Designing a minibinder against ferredoxin

The target is a ferredoxin, a member of a family of small iron-sulfur proteins that carry electrons.

Target sequence: MTAVPRRSGDPVEESAATDPGADSDEPVVVRVDRDRCIGSGMCAISVPAALALGPDGLARPLAGYASGGAELTPELAEAVEFCPVEALVLHSARGGHRIAPAE

Starting binder, a helical protein of 78 residues: SEKEMERIAERMFIFQKILIRRKLASLSKKKIERALDKFEKSHKKLVKKYLKTLDPKEFGKEATSLFLDTVEEAKNNQ

Backbone model:
Amino acid sequence: MTAVPRRSGDPVEESAATDPGADSDEPVVVRVDRDRCIGSGMCAISVPAALALGPDGLARPLAGYASGGAELTPELAEAVEFCPVEALVLHSARGGHRIAPAE
Amino acid sequence: SEKEMERIAERMFIFQKILIRRKLASLSKKKIERALDKFEKSHKKLVKKYLKTLDPKEFGKEATSLFLDTVEEAKNNQ
């Protein structure tokens, strides 16, 4: 057995953010409006677990945020709110209805 | 249009300031405010440049680069 104990684990998310908001528990997917996206990369910097720049230079959702659903974090909600061109839209992964931004 | 470009620039500036404060949260308040002041001055110059060309894609690339440089410089100068 060649077990080497890890001295430090992966960077731990500071918290499993316990969101007090009622709507934060619903899994979401992210859609990117390719016609509006300018490819600045700021959303990928802010929420690297959810968004990256694709080979076309535009934002694309990652993992469960692309399909199936993942946690709506405060950081993701912030990125959607402050997208300079409003190219990001959150939908319920269960019902498909738009969650953010409001219509 | 010029108004659309100004809106994009302002929204990006607001978002970037929030993120600068977060990424520099371990620094003193004085250092954070100095970094934000330098960022704001540089951002204004960048906006003036891109109001002439109305190229939001290139503006976005340069504004992101400015953000990253601002954070890196502040952390390296502590």

The site on the target combines helical residues (Met42, Ile45, Ser46, Glu75, Glu78, Ala79, Glu81 and Phe82) with loop residues (Ile38, Ser40 and Cys83 through Glu86). It offers both hydrophobic side chains and acidic ones, and the starting binder meets it with helices 1 and 3. All structures and binding outcomes here are predicted by computation, and none comes from an experiment.

Each trial makes one replacement in the incumbent, meaning the best design so far, and is compared with it. Replacements are always in the binder, and the starting design is the first incumbent.

The first trial, p.Pro56Leu, leaves the ranking about where it was. Proline at this helix 3 position only grazes the target's Ile38, and leucine does the same, so the larger side chain finds little extra surface to bury. Elsewhere, the binder's Arg11 gains a hydrogen bond to the backbone of target Pro84, without apparent benefit. The starting design remains the incumbent.

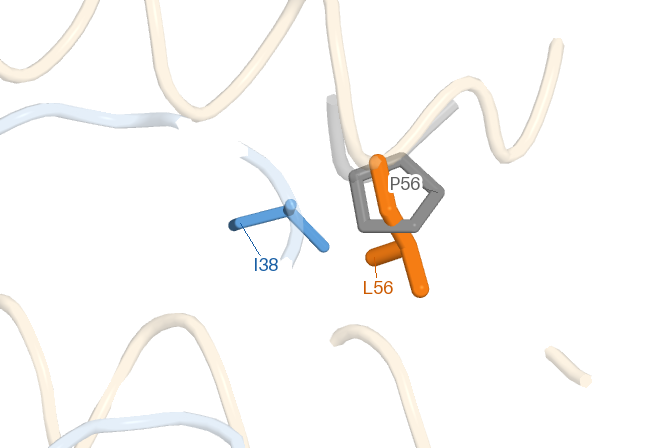
The replacement p.Pro56Leu beside target Ile38, with the old side chain in gray, the new one in orange and the target in blue. Dashes in these pictures mark polar contacts in a single prediction; the text counts only contacts that most of the models share.

In helix 1, p.Phe15His is predicted to strengthen binding. Phenylalanine lies against the target's Met42, Ser46, Glu78, Ala79 and Phe82. Histidine keeps to Glu78 and Phe82 and adds a hydrogen bond to Glu78. A smaller, more polar ring may sit more comfortably where an acid adjoins an aromatic residue, although this comparison cannot separate size from hydrogen bonding. His15 is carried forward.

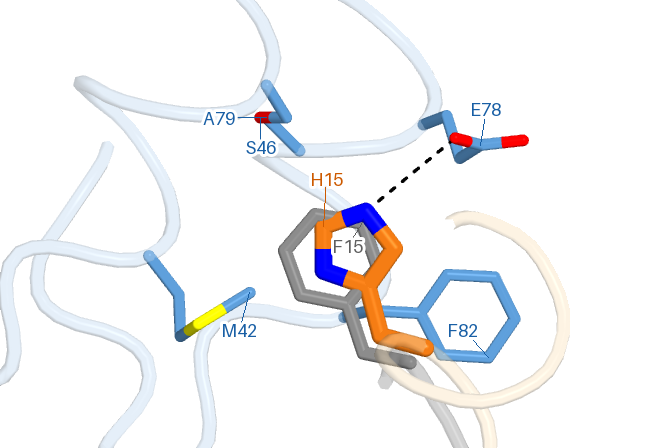
The replacement p.Phe15His, with target Met42, Ser46, Glu78, Ala79 and Phe82.

With p.Thr64Val, in helix 3, the design ranks lower. Threonine hydrogen-bonds to the backbone of target Ser40 and rests against Met42. Valine has nearly the same shape and touches both residues, but it has a methyl group in place of the hydroxyl. The missing hydrogen bond is the likely cost, and Thr64 stays.

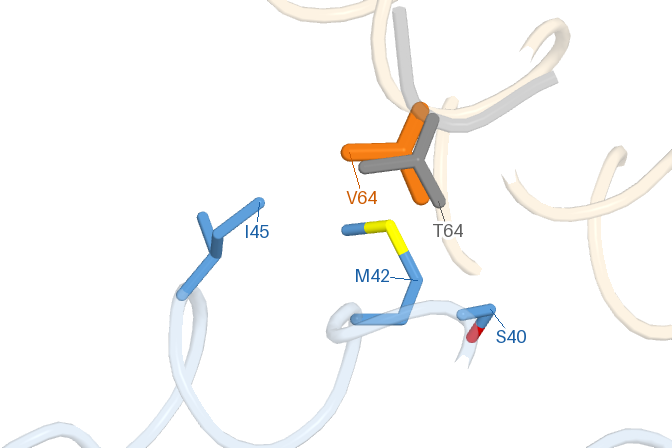
The replacement p.Thr64Val, with target Ser40, Met42 and Ile45.

The next trial, p.His15Ile, makes no appreciable difference to predicted binding. Isoleucine keeps the contact with target Phe82 but gives up those with Glu78, hydrogen bond included. The binder also loses a salt bridge from Arg7 to Glu86, and the packing of Ile14 on Phe82 and of Leu19 on Ser46. The contacts do not explain why this costs so little. Since isoleucine matches histidine, the earlier gain may owe more to removing the bulky phenylalanine than to the hydrogen bond. The incumbent keeps His15.

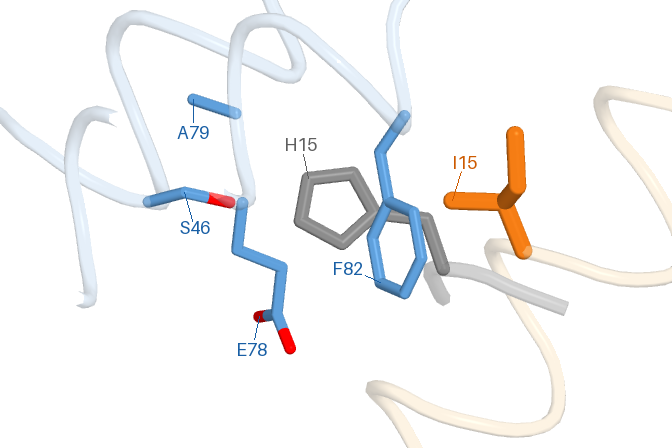
The replacement p.His15Ile, with target Ser46, Glu78, Ala79 and Phe82.

Back in helix 3, p.Gly60Asn ranks far worse. Glycine sits just within reach of the target's loop residues Ile38 and Ser40. With asparagine there, the binder cannot be placed on the target with confidence, so there are no new contacts to interpret. The helix may pass too close to the loop to admit a side chain of this size. Gly60 is retained.

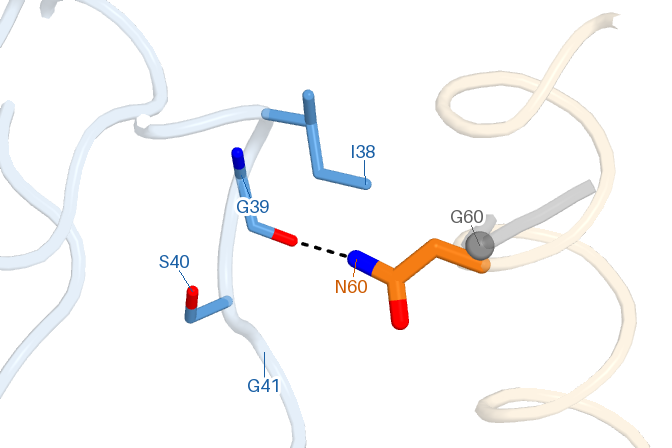
The replacement p.Gly60Asn, with target Ile38, Gly39, Ser40 and Gly41.

Further along that helix, p.Phe67Val gives a predicted loss. Phenylalanine covers target Met42, whereas the shorter valine meets Ile45 instead. Other binder residues make new contacts, His15 with Met42, Leu19 with Ile45 and Thr64 with Gly41, but these do not make up the difference. A broad ring probably shields the flexible methionine better than a small branched side chain can. Phe67 stays.

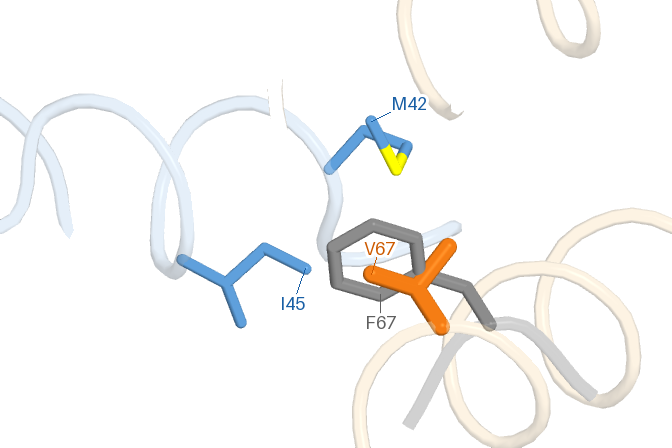
The replacement p.Phe67Val, with target Met42 and Ile45.

The replacement p.Ile8Arg is predicted to weaken binding sharply. Isoleucine, early in helix 1, lies against the target's Pro84 and Val85. Arginine keeps those contacts and adds a salt bridge to Glu86, so the contacts alone do not account for the result. One possibility is that a long, charged side chain covers this nonpolar patch poorly, while Glu86 already has a partner in the binder's Arg11. The incumbent keeps Ile8.

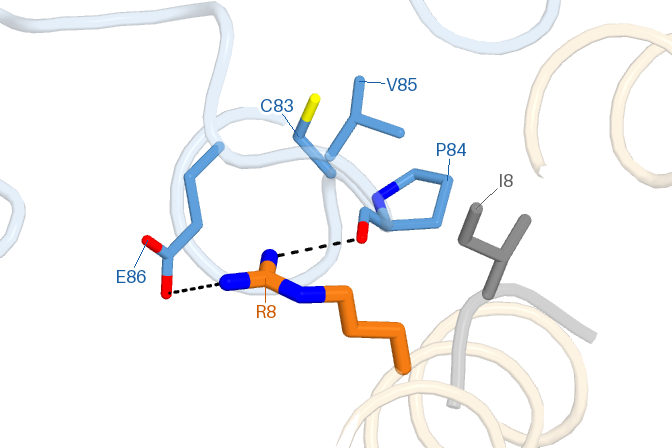
The replacement p.Ile8Arg, with target Cys83, Pro84, Val85 and Glu86.

In helix 2, p.Leu36Asp ranks about level with the incumbent. Neither leucine nor aspartate makes a lasting contact with the target, which may be why so marked a chemical change goes unnoticed. The result says little about its effect on the binder's own stability. The replacement is not adopted.

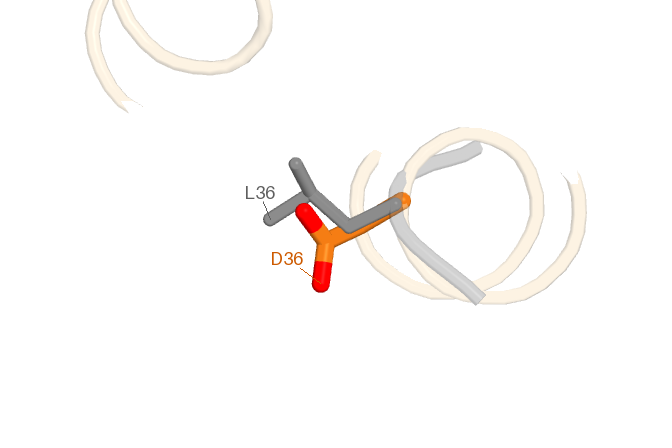
The replacement p.Leu36Asp, with no target residue near enough to be drawn.

The trial of p.Leu19Ser ranks worse. Leucine reaches from helix 1 to press against target Ser46, while serine only brushes Met42, Ser46 and Glu78. The short, polar side chain probably leaves unfilled the space that leucine occupies against the target's helix. Leu19 remains.

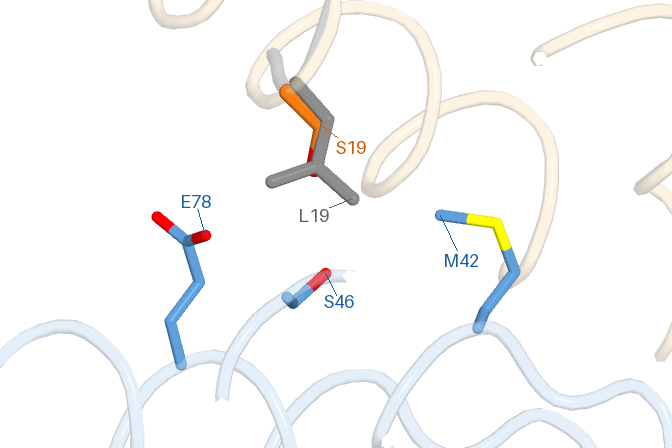
The replacement p.Leu19Ser, with target Met42, Ser46 and Glu78.

A turn further on, p.Arg22Gly is predicted to weaken binding. Arginine forms a salt bridge with target Glu78, and glycine has no steady contact with the target at all. Losing the charge pair is a plausible cause, though glycine also tends to loosen helices and the trial cannot tell these effects apart. Arg22 is kept.

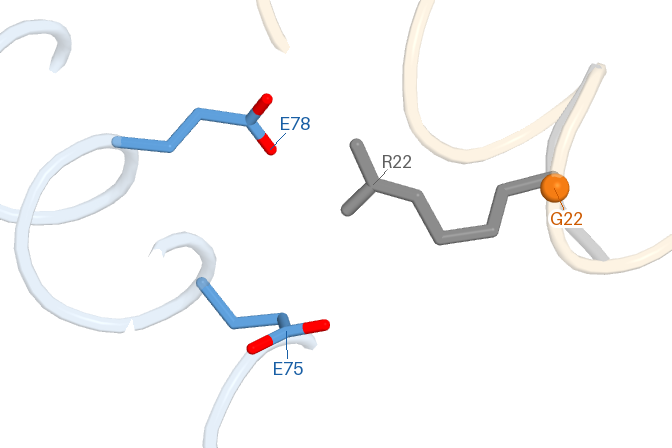
The replacement p.Arg22Gly, with target Glu75 and Glu78.

For p.Gly60Arg, the outcome is a large predicted loss. In place of glycine's light touch on target Ile38 and Ser40, there is again no reliable model of how the two proteins meet. Asparagine and arginine differ in charge and length, yet both are much larger than glycine, which points to crowding, though their polarity could also contribute. The incumbent is unchanged.

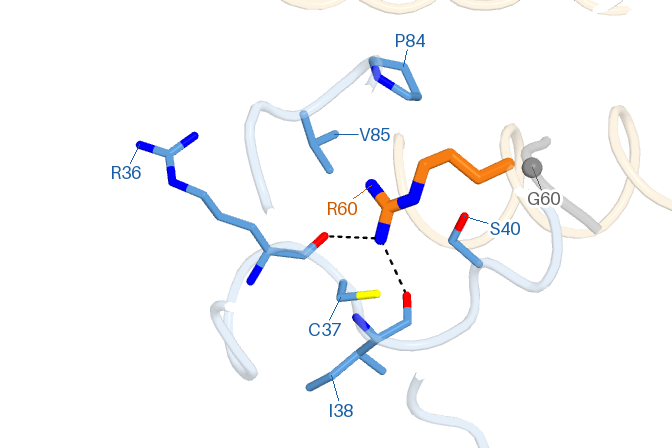
The replacement p.Gly60Arg, with target Arg36, Cys37, Ile38, Ser40, Pro84 and Val85.

With p.Leu54Pro, the design ranks higher. The position lies in the binder loop leading into helix 3, and neither residue is in steady contact with the target, so the interface contacts offer no explanation. Proline restricts the backbone and might help hold the following helix in place, but that is conjecture. Pro54 joins His15 in the incumbent.

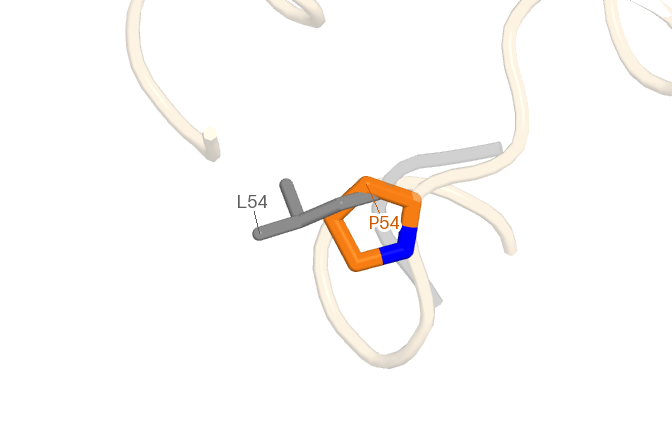
The replacement p.Leu54Pro, with no target residue within drawing range.

Returning to helix 1, p.Leu19Met yields neither a predicted gain nor a loss. Methionine keeps leucine's contact with target Ser46 and extends to Met42 and Ile45, while the binder's His15 loses its hydrogen bond to Glu78. These changes may offset each other, or both may matter little. Taken with the serine result, this suggests that position 19 needs a sizeable nonpolar side chain but allows some choice of shape. Leu19 stays.

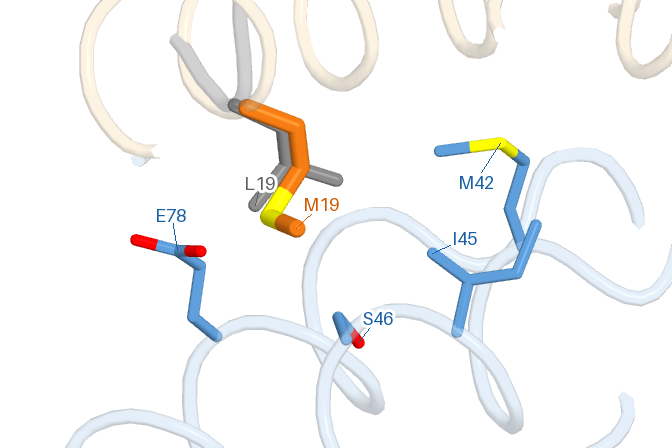
The replacement p.Leu19Met, with target Met42, Ile45, Ser46 and Glu78.

The neighbouring replacement p.Ile18Arg ranks much lower. Isoleucine rests on target Phe82. Arginine also touches that ring and forms a salt bridge with Glu78, while the hydrogen bond from binder His15 to Glu78 disappears. Other variants lose that bond without penalty, so it is unlikely to be the whole cause. Arginine may cover Phe82 less well and crowd positive charge next to the binder's Arg22. Ile18 is retained.

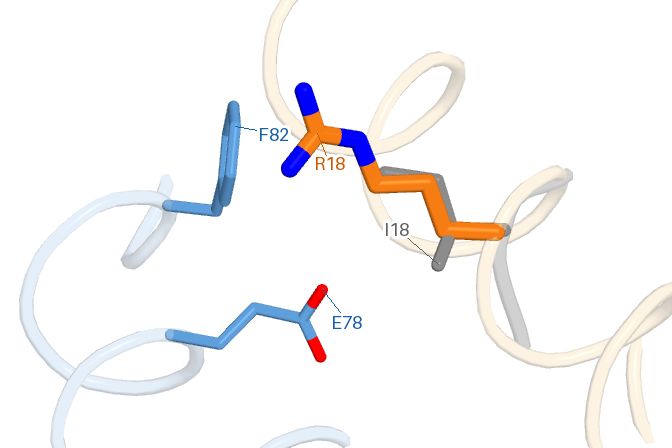
The replacement p.Ile18Arg, with target Glu78 and Phe82.

In helix 3, p.Lys61Arg leaves predicted binding essentially unchanged. The exchange preserves the positive charge, and neither side chain engages the target consistently, so there is little for it to alter. The incumbent keeps Lys61.

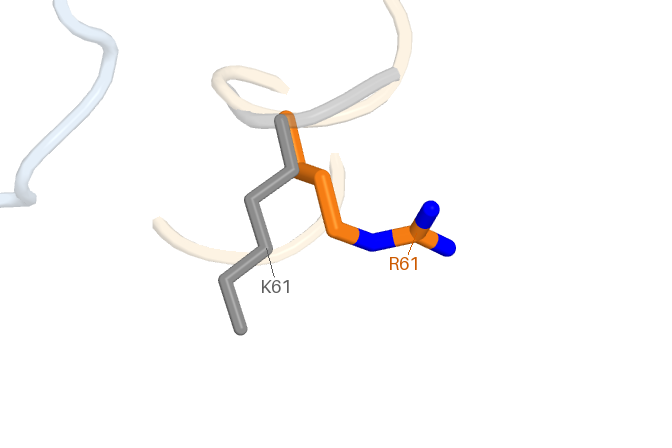
The replacement p.Lys61Arg, with no target residue close enough to show.

The design carrying p.Ile14Phe ranks worse. Both side chains lie against target Phe82 from helix 1, so the contacts do not reveal the difference. Two aromatic rings can pack well together, but they need suitable spacing and angles, and the more compact isoleucine may simply fit better here. Ile14 stays.

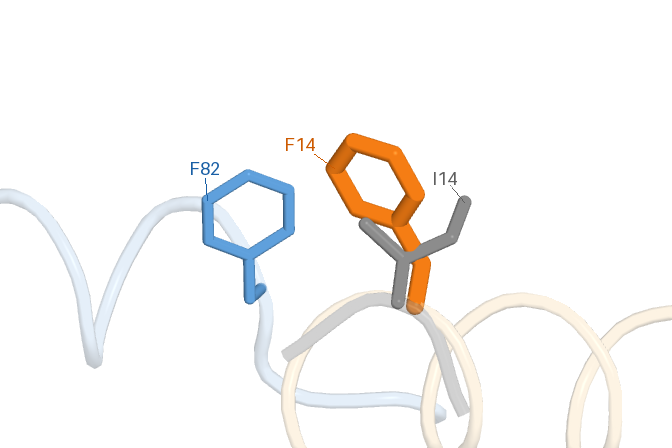
The replacement p.Ile14Phe, with target Phe82.

Also in helix 1, p.Gln16Phe brings a steep predicted loss. Phenylalanine touches target Met42, as glutamine does, but the packing around it changes. The binder's Met12 and His15 gain contact with Met42, Thr64 and Phe67 lose it, and Met12 no longer meets Ser40. The rigid ring appears to draw Met42 toward helix 1 at the expense of helix 3, disturbing an arrangement that the slimmer glutamine permits. Gln16 is kept.

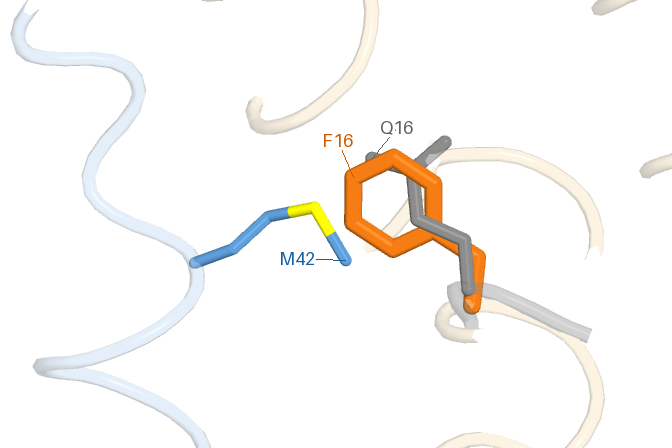
The replacement p.Gln16Phe, with target Met42.

In helix 3, p.Gly60Ala is predicted to strengthen binding. Where glycine only skims target Ile38 and Ser40, alanine packs against both. Its methyl group seems to fill a gap too tight for asparagine or arginine, and alanine also favors a helical backbone more than glycine does. Ala60 is carried forward.

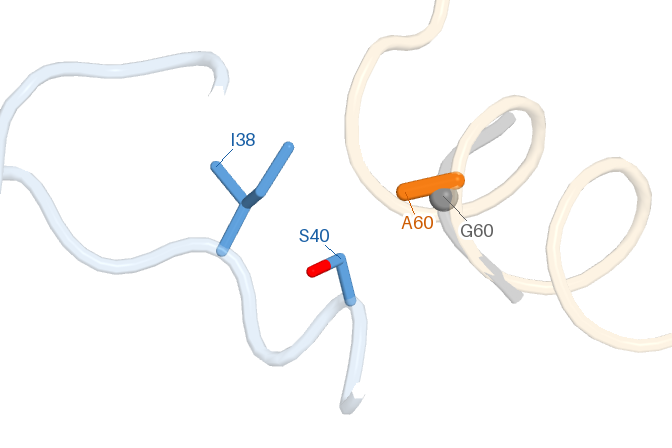
The replacement p.Gly60Ala, with target Ile38 and Ser40.

This last incumbent is the best design overall. It combines p.Phe15His, p.Leu54Pro and p.Gly60Ala, ranks far higher than the starting design and has a confidently predicted interface.

Final binder: SEKEMERIAERMFIHQKILIRRKLASLSKKKIERALDKFEKSHKKLVKKYLKTPDPKEFAKEATSLFLDTVEEAKNNQ

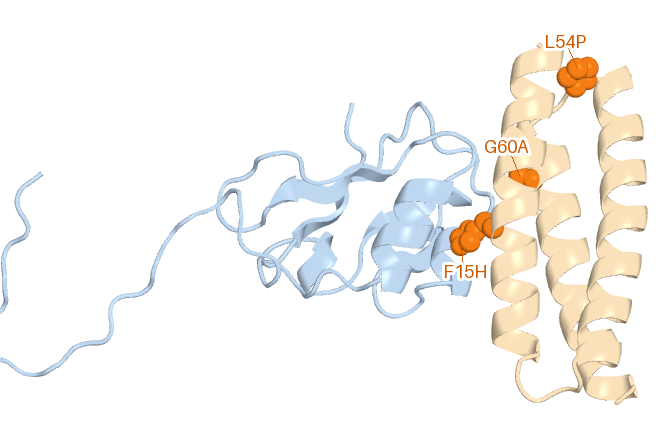
The whole final complex, with the target in pale blue, the binder in pale orange and the side chains that differ from the start as orange spheres.

Against this target, the predictions favor a helix 1 that lays compact hydrophobic side chains on the nonpolar patches: Ile8 on the target's Pro84 and Val85, and Ile14 and Ile18 on its Phe82. Binder position 15 does better with histidine or isoleucine than with phenylalanine, and position 19 suits leucine or methionine against target Ser46. Positive charge is favored at Arg22, opposite target Glu78. The binder's Arg11 pairs with Glu86 and hydrogen-bonds to the backbone of Glu81 and Cys83, and its Met12 meets Ser40 and Pro84, although neither position is varied in these trials.

On helix 3, the predictions favor alanine at position 60 against the target's Ile38 and Ser40, and the hydroxyl of Thr64 for the Ser40 backbone. Target Met42 is best enclosed by the slender Gln16 from helix 1 together with Thr64 and the large ring of Phe67. The binder's Lys57 and Leu68, both untested, contact target Ile38 and Ile45 respectively. Away from the interface, proline is preferred to leucine at position 54.

The predictions disfavor large side chains at binder position 60, phenylalanine at 14 or 16, and shortening the side chains at 19, 22 or 67. They also weigh heavily against arginine at 8 or 18, even though it forms a salt bridge in both places. On this acidic yet partly hydrophobic site, a close fit appears to count for more than an extra charge pair.